# Nanobody substitutions against a Vibrio tetratricopeptide repeat protein

The nanobody covers a mostly helical surface on a tetratricopeptide repeat protein from Vibrio parahaemolyticus, where hydrophobic side chains lie among polar and charged ones. All structures and outcomes here are computed predictions, untested by experiment.

Target sequence: RSSDLVLPTIALFINGQAVDGLGGPQPIDAIATMLQKHLPSPDEQLLKQVSELLQQGEHAQALSIIHTLPPELQERGDVKLAMADCLLETKQFDIAQELLNAIPLEYQDNYYKSLIAKLELHL

Starting nanobody: QVQLVESGGGLVQAGGSLRLSCAASGFTLKSQITYWYRQAPGKEREWVAAIYSSGGSTEYADSVKGRFTISRDNAKNTVYLQMNSLKPEDTAVYYCYVYGPRSYWGQGTQVTVSA

This is the structural model for those sequences.
Amino acid sequence: RSSDLVLPTIALFINGQAVDGLGGPQPIDAIATMLQKHLPSPDEQLLKQVSELLQQGEHAQALSIIHTLPPELQERGDVKLAMADCLLETKQFDIAQELLNAIPLEYQDNYYKSLIAKLELHL
Amino acid sequence: QVQLVESGGGLVQAGGSLRLSCAASGFTLKSQITYWYRQAPGKEREWVAAIYSSGGSTEYADSVKGRFTISRDNAKNTVYLQMNSLKPEDTAVYYCYVYGPRSYWGQGTQVTVSA
């Protein structure tokens, strides 16, 4: 019998589908590297956390996380929407209005429209 | 032309104090959120403090809370960072960052705290 038989040791499944794997014994660093290829970036993880906090009404916590984002990321239209949401809830209406008035058309989705409606209740 | 100019950096002994200034021209700081960020050699830029447009409410990173105070003088269109009880780990380039529909960075000012 040949020595060609190789068994996968680790398989990564996403939504029930095998998407990656490592054959044979592997150090923990190799497993971590494989996982990172399929995980959101650290910045995307923070943005997901902001979205979850906003859905829970935890605007002060969301705002604290937005402060820690790289400034380049704070310039994205979706992050400006999240910032405007936090600013409206904390009664910073002037800057919230300025941000919302400057949102590019590609970010003027249903979330944007809900924030505009919320701003208009204050006016 | 829009411009942000930081000043007030320098060399100071541990336990000492400095006051940084961020003077704006071409727009009004009162209508914007102003941040201080810092970047130590070999490290990523980190947020230090914020002062909001309305009411002048403030927030601070845990590492500087109780030692640093951000403030705004609307007549001078200038934001300040008063830094007290300075530590060597406060050594960094400090940047003023003004946040709004269009955001602006200052050039940075060096703060060096010797042991």
């Amino acid at each position: 019998r040949s020595s060609d038989l190789v068994l996968p040791t680790i398989a990564l499944f996403i939504n029930g589908q095998a998407v990656d794997g490592l054959g044979g014994p592997q150090p923990i660093d190799a497993i971590a590297t494989m996982l990172q290829k399929h995980l959101p970036s650290p910045d995307e993880q923070l943005l997901k956390q902001v979205s979850e906090l906003l859905q829970q009404g935890e605007h002060a916590q969301a705002l604290s996380i937005i402060h820690t984002l790289p400034p380049e990321l704070q310039e994205r239209g979706d992050v400006k929407l999240a910032m405007a949401d936090c600013l409206l809830e904390t009664k910073q209406f002037d800057i919230a209005q300025e941000l919302l008035n400057a949102i590019p058309l590609e970010y003027q989705d249903n979330y944007y429209k809900s924030l505009i409606a919320k701003l208009e209740l204050h006016l | 032309q829009v411009q942000l100019v930081e000043s007030g950096g320098g060399l100071v002994q541990a336990g000492g104090s400095l006051r940084l200034s961020c003077a704006a021209s071409g727009f009004t700081l009162k209508s914007q959120i102003t941040y201080w960020y810092r970047q130590a050699p070999g490290k990523e830029r980190e947020w230090v403090a914020a002062i909001y447009s309305s009411g002048g409410s403030t927030e601070y990173a845990d590492s500087v809370k109780g030692r640093f105070t951000i403030s705004r003088d609307n007549a001078k269109n200038t934001v300040y960072l008063q830094m007290n009880s300075l530590k060597p780990e406060d050594t960094a380039v400090y940047y003023c960052y003004v946040y709004g529909p269009r955001s602006y960075w200052g050039q940075g000012t060096q703060v060096t705290v010797s042991a």

Numbering is sequential along each chain, with no antibody scheme. Each variant is built on the running best, initially the starting nanobody, and compared with it.

## 1. Position 52

For binding, Y to N at position 52 is predicted to be highly detrimental. In CDR2, Y52 packs against target L63, H67, L87 and Q92 and hydrogen bonds to H67. The variant has no reliable pose, probably because a short amide cannot fill the ring's space.

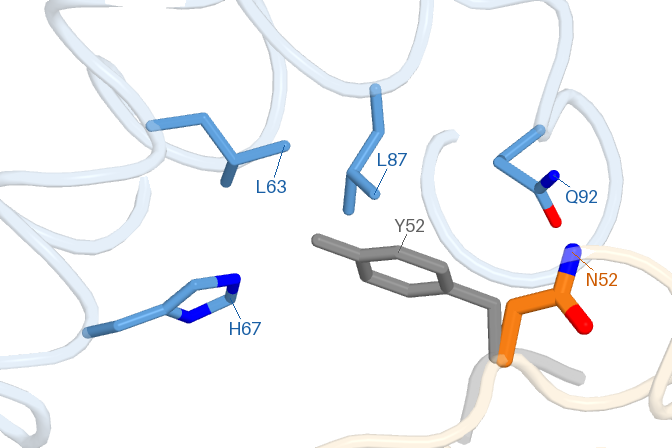
Y to N at position 52, overlaid on the earlier pose near L63, H67, L87 and Q92, with the old side chain gray, the new orange and target residues blue. Dashes in these pictures mark polar contacts in a single prediction; the discussion ignores those that don't recur across predictions.

## 2. Positions 52 and 99

Y to W at position 52 with Y to L at position 99 sharply reduces predicted target engagement. In CDR3, Y99 rests on target Q74, M83 and L99. Tryptophan may crowd one site or leucine underfill the other, but the pose is uncertain and the effects cannot be separated.

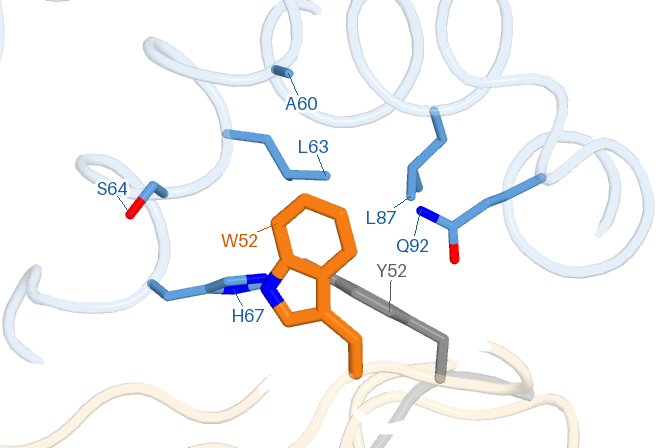
Y to W at position 52, near target L63, H67, L87 and Q92.

## 3. Positions 31 and 97

With S to Y at position 31 and Y to W at position 97, binding is likely to be much poorer. S31 in CDR1 only grazes target I95 and E98, while Y97 in CDR3 packs on P71 and hydrogen bonds to E75. No dependable pose emerges, and either larger side chain could be responsible.

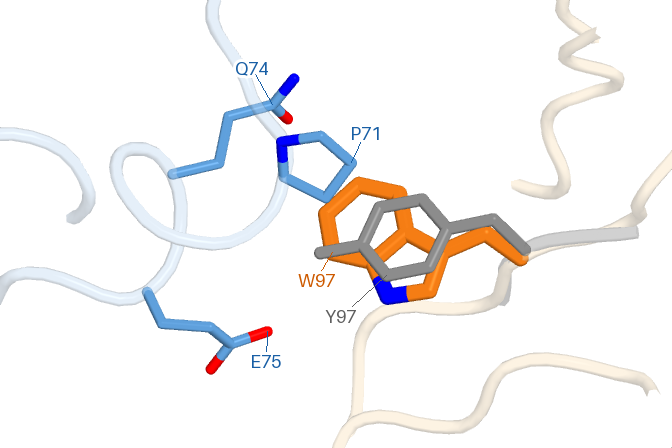
Y to W at position 97, overlaid on the earlier pose near target P71, Q74 and E75.

## 4. Position 50

In a word, the prediction for A to H at position 50 is worse. The CDR2 alanine just brushes target H67, whereas histidine packs against it. The added contact does not explain the decline, though a polar ring may fit poorly among the aromatics already surrounding H67.

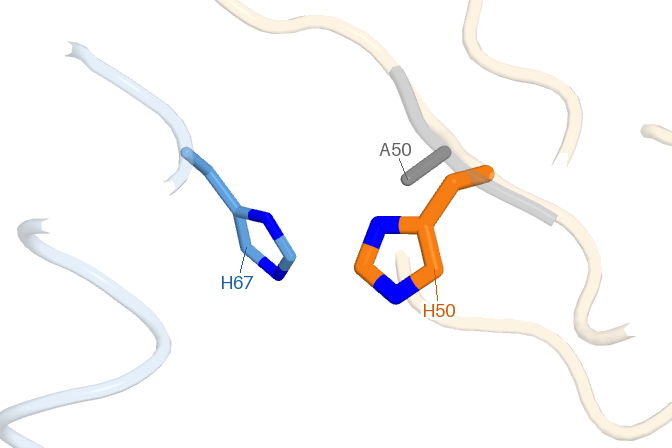
A to H at position 50, beside target H67.

## 5. Position 99

Y to E at position 99 greatly weakens predicted affinity. The model cannot place this variant with confidence. A plausible reason is that glutamate removes the ring and brings a charge against hydrophobic target M83 and L99.

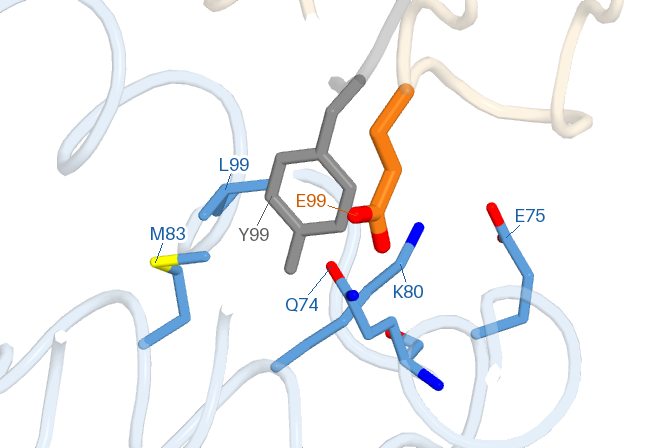
Y to E at position 99, overlaid on the earlier pose near target Q74, M83 and L99.

## 6. Position 100

The predicted binding outlook for G to N at position 100 is strongly negative. G100 in CDR3 hydrogen bonds to target K80 through its backbone, and the variant has no trustworthy pose. Asparagine has the same backbone groups, so the loop may need glycine's compactness or flexibility.

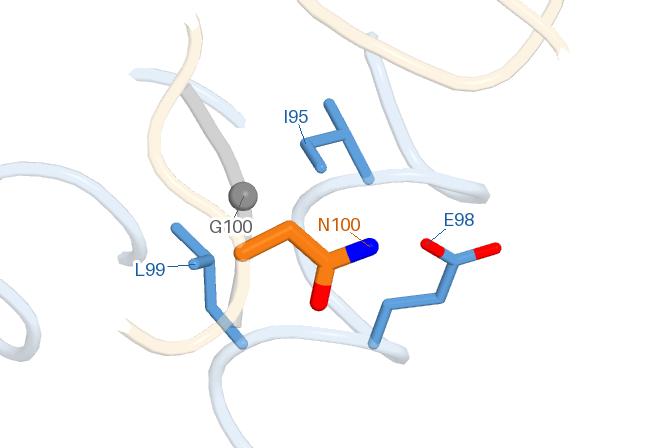
G to N at position 100, overlaid on the earlier pose near target I95, E98 and L99.

## 7. Positions 31 and 99

As far as binding goes, S to P at position 31 with Y to L at position 99 is predicted to be very harmful. The pose is again unreliable. Serine has little contact to lose, which points to the missing ring over target M83 and L99, though neither substitution is isolated.

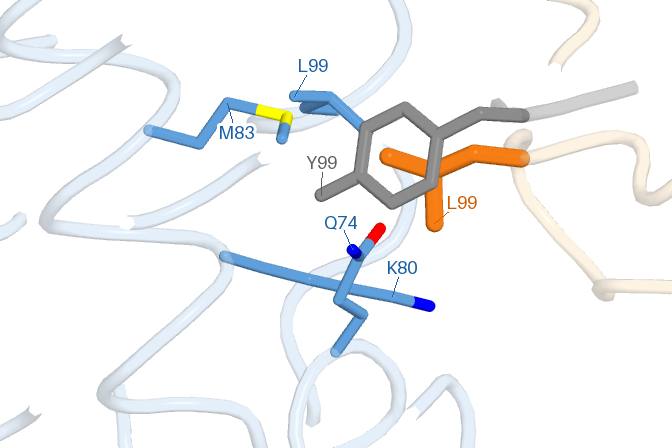
Y to L at position 99, near target Q74, K80, M83 and L99.

## 8. Positions 53 and 55

S to T at position 53 with G to S at position 55 leaves modelled engagement comparable to the running best. In CDR2, position 53 loses its faint contact with target Q92 and I95, while position 55, previously out of contact, hydrogen bonds to Q92. That bond may be too exposed to add much. Neither substitution is kept.

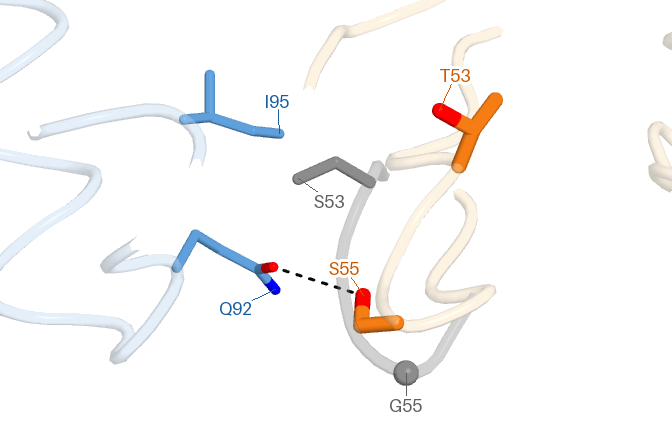
S to T at position 53 and G to S at position 55, near target Q92 and I95.

## 9. Positions 32 and 35

If Q to R at position 32 and Y to L at position 35 are made, binding is expected to be about the same. In CDR1, Q32 skims target I95, whereas R32 forms a salt bridge with E98. L35 keeps tyrosine's packing on target H67 but loses the hydrogen bond, and binder Y37 stops packing on P71. Gains and losses may cancel, and the running best stands.

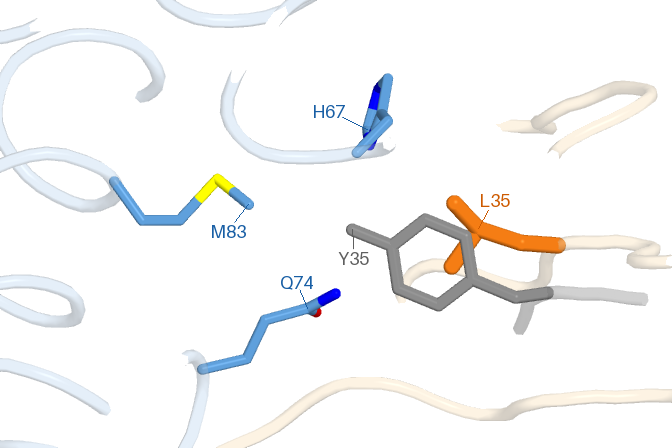
Y to L at position 35, near target H67, Q74 and M83.

## 10. Positions 35 and 59

Summed up in a word, the prediction for Y to L at position 35 with E to Q at position 59 is better. Both give up hydrogen bonds to target H67. L35 still packs there, while Q59 in CDR2 bonds to the backbone of target A60 and packs on S64. Unlike glutamate, glutamine can donate a hydrogen bond to a backbone carbonyl, which may help.

Binder W47 also gains packing on S64 and S53 bonds to Q92, while Y37 and Y97 lose packing on P71. The pair shares the credit and enters the running best.

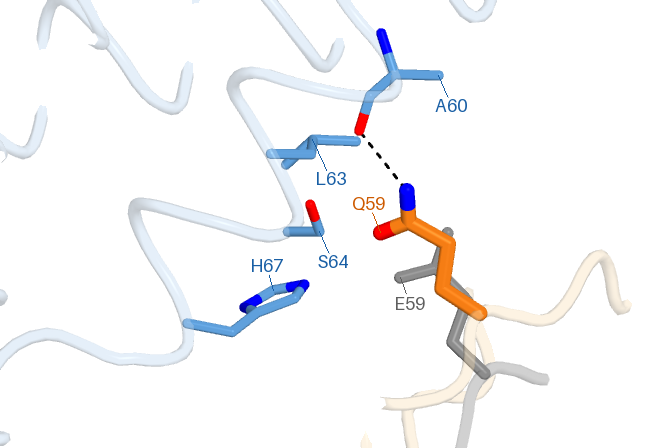
E to Q at position 59, near target A60, L63, S64 and H67.

## 11. Positions 34 and 97

T to P at position 34 with Y to N at position 97 improves predicted affinity. Position 34 in CDR1 makes no lasting target contact either way. N97 drops tyrosine's hydrogen bond to target E75, and binder Y52 loses packing on L87. The contacts do not explain the gain, which might come from loop shape. Both substitutions are carried forward.

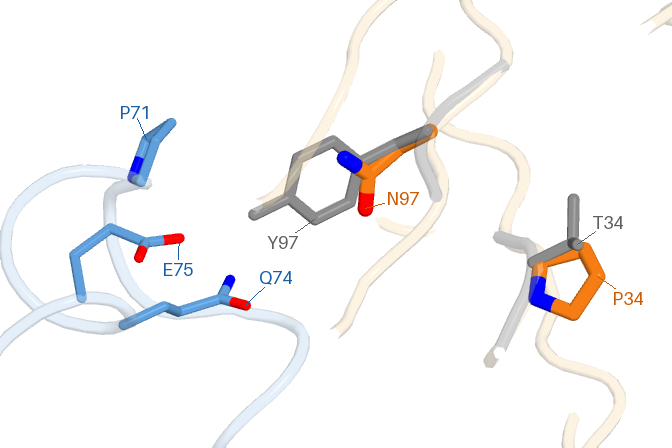
T to P at position 34 and Y to N at position 97, with target P71, Q74 and E75.

## 12. Position 99

For Y to N at position 99, the computed binding outlook is strongly negative. Y99 still packs on target M83 and L99 in the running best, while the variant has no convincing pose. Like glutamate, asparagine is probably too small and polar for this patch.

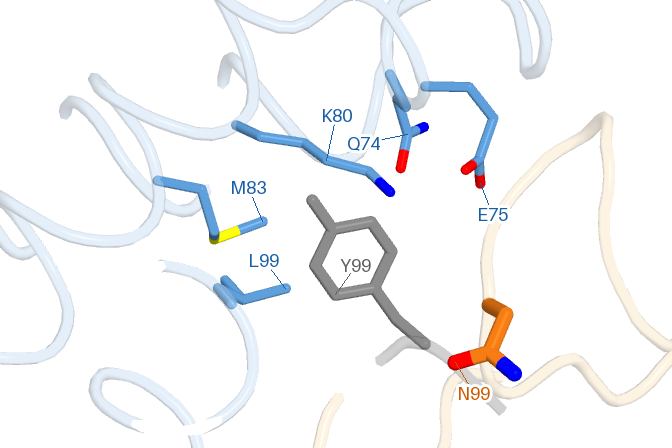
Y to N at position 99, overlaid on the earlier pose near target K80, M83 and L99.

## 13. Position 33

In binding terms, I to Y at position 33 is predicted to be severely detrimental. I33 in CDR1 packs on target L87 and I95. Tyrosine keeps L87 but leaves I95, packing on and hydrogen bonding to H67, while binder Y52 loses its own bond to H67. The larger ring appears to compete with its neighbor.

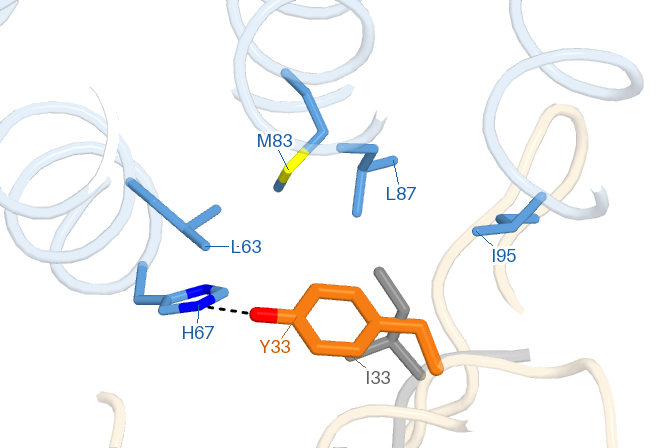
I to Y at position 33, near target H67, L87 and I95.

## 14. Positions 99 and 101

Y to F at position 99 with P to Q at position 101 cuts predicted engagement far below the running best. P101 in CDR3 packs on target E98 and bonds to K80 through its backbone. The variant's pose is uncertain. Phenylalanine preserves the ring, so losing proline's rigidity is a plausible cause, but the missing hydroxyl could also matter.

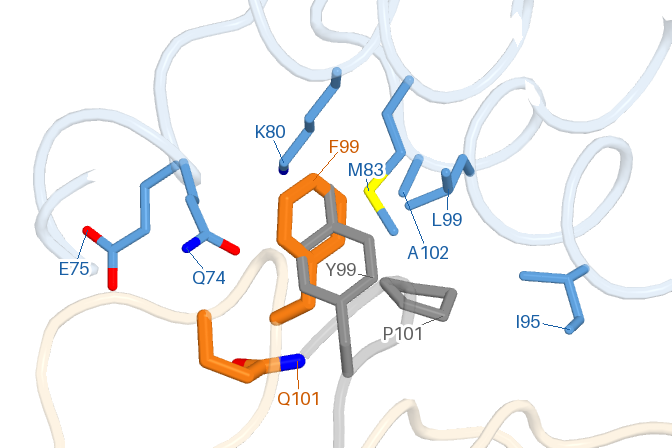
Y to F at position 99 and P to Q at position 101, near target K80, M83, L99 and A102.

## 15. Positions 31 and 99

With S to A at position 31 and Y to N at position 99, binding is likely to be far poorer. S31 now hydrogen bonds to target E98, which alanine's side chain cannot do. There is no reliable pose, but asparagine at 99 does similar damage alone, so this says little about alanine.

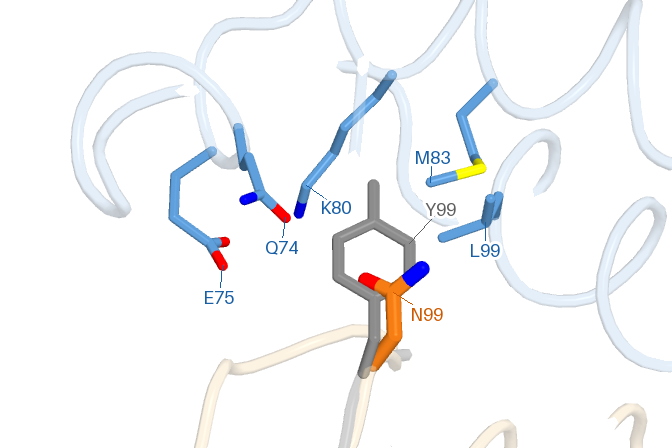
Y to N at position 99, overlaid on the earlier pose near target Q74, M83 and L99.

## 16. Position 31

The one-word prediction for S to P at position 31 is better. Proline trades the hydrogen bond to target E98 for packing on D94, I95 and E98, and may stiffen CDR1. Binder Y52 regains L87, and S54 bonds to the backbone of target K91. The substitution is kept. This suggests that leucine at 99 caused the decline in variant 7, although the background differs.

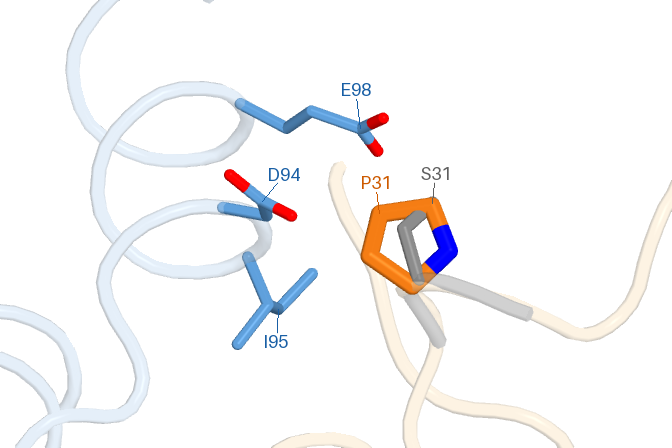
S to P at position 31, against target D94, I95 and E98.

## What this target wants

The best design overall is variant 16, carrying P31, P34, L35, Q59 and N97. It is predicted to bind far better than the start, with a confidently modelled interface.

Final nanobody: QVQLVESGGGLVQAGGSLRLSCAASGFTLKPQIPLWYRQAPGKEREWVAAIYSSGGSTQYADSVKGRFTISRDNAKNTVYLQMNSLKPEDTAVYYCNVYGPRSYWGQGTQVTVSA

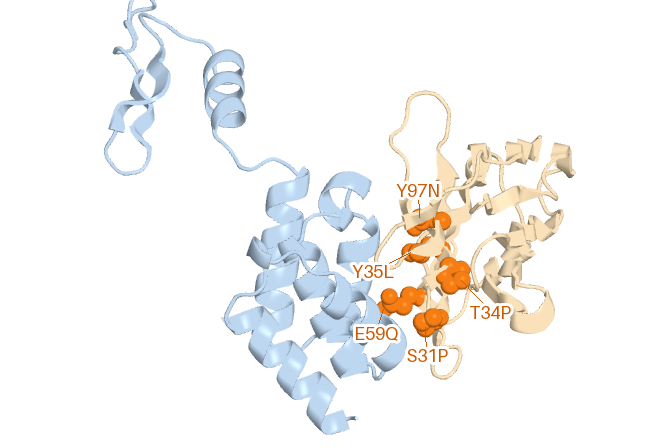
The final complex, with the target pale blue, the binder pale orange and side chains that differ from the start as orange spheres.

The predictions favor tyrosine at binder position 52, spanning target L63, H67, L87 and Q92, and at 99, covering target M83 and L99. They favor compact hydrophobic residues in CDR1: P31 against target D94, I95 and E98, and I33 on L87 and I95. In CDR3, they support keeping G100 and probably P101, whose backbones hold target K80.

Around target H67, the predictions favor a small residue at binder position 50, and leucine at 35 together with a neutral amide at 59. Framework Y37 and W47 also contact H67 but are never varied. Proline at 34 and asparagine at 97 are supported only as a pair.

The substitutions to avoid, by these predictions, are small polar residues at 52 or 99 and bulkier ones at 33, 50 or 100. An extra hydrogen bond or salt bridge does not by itself promise a better design.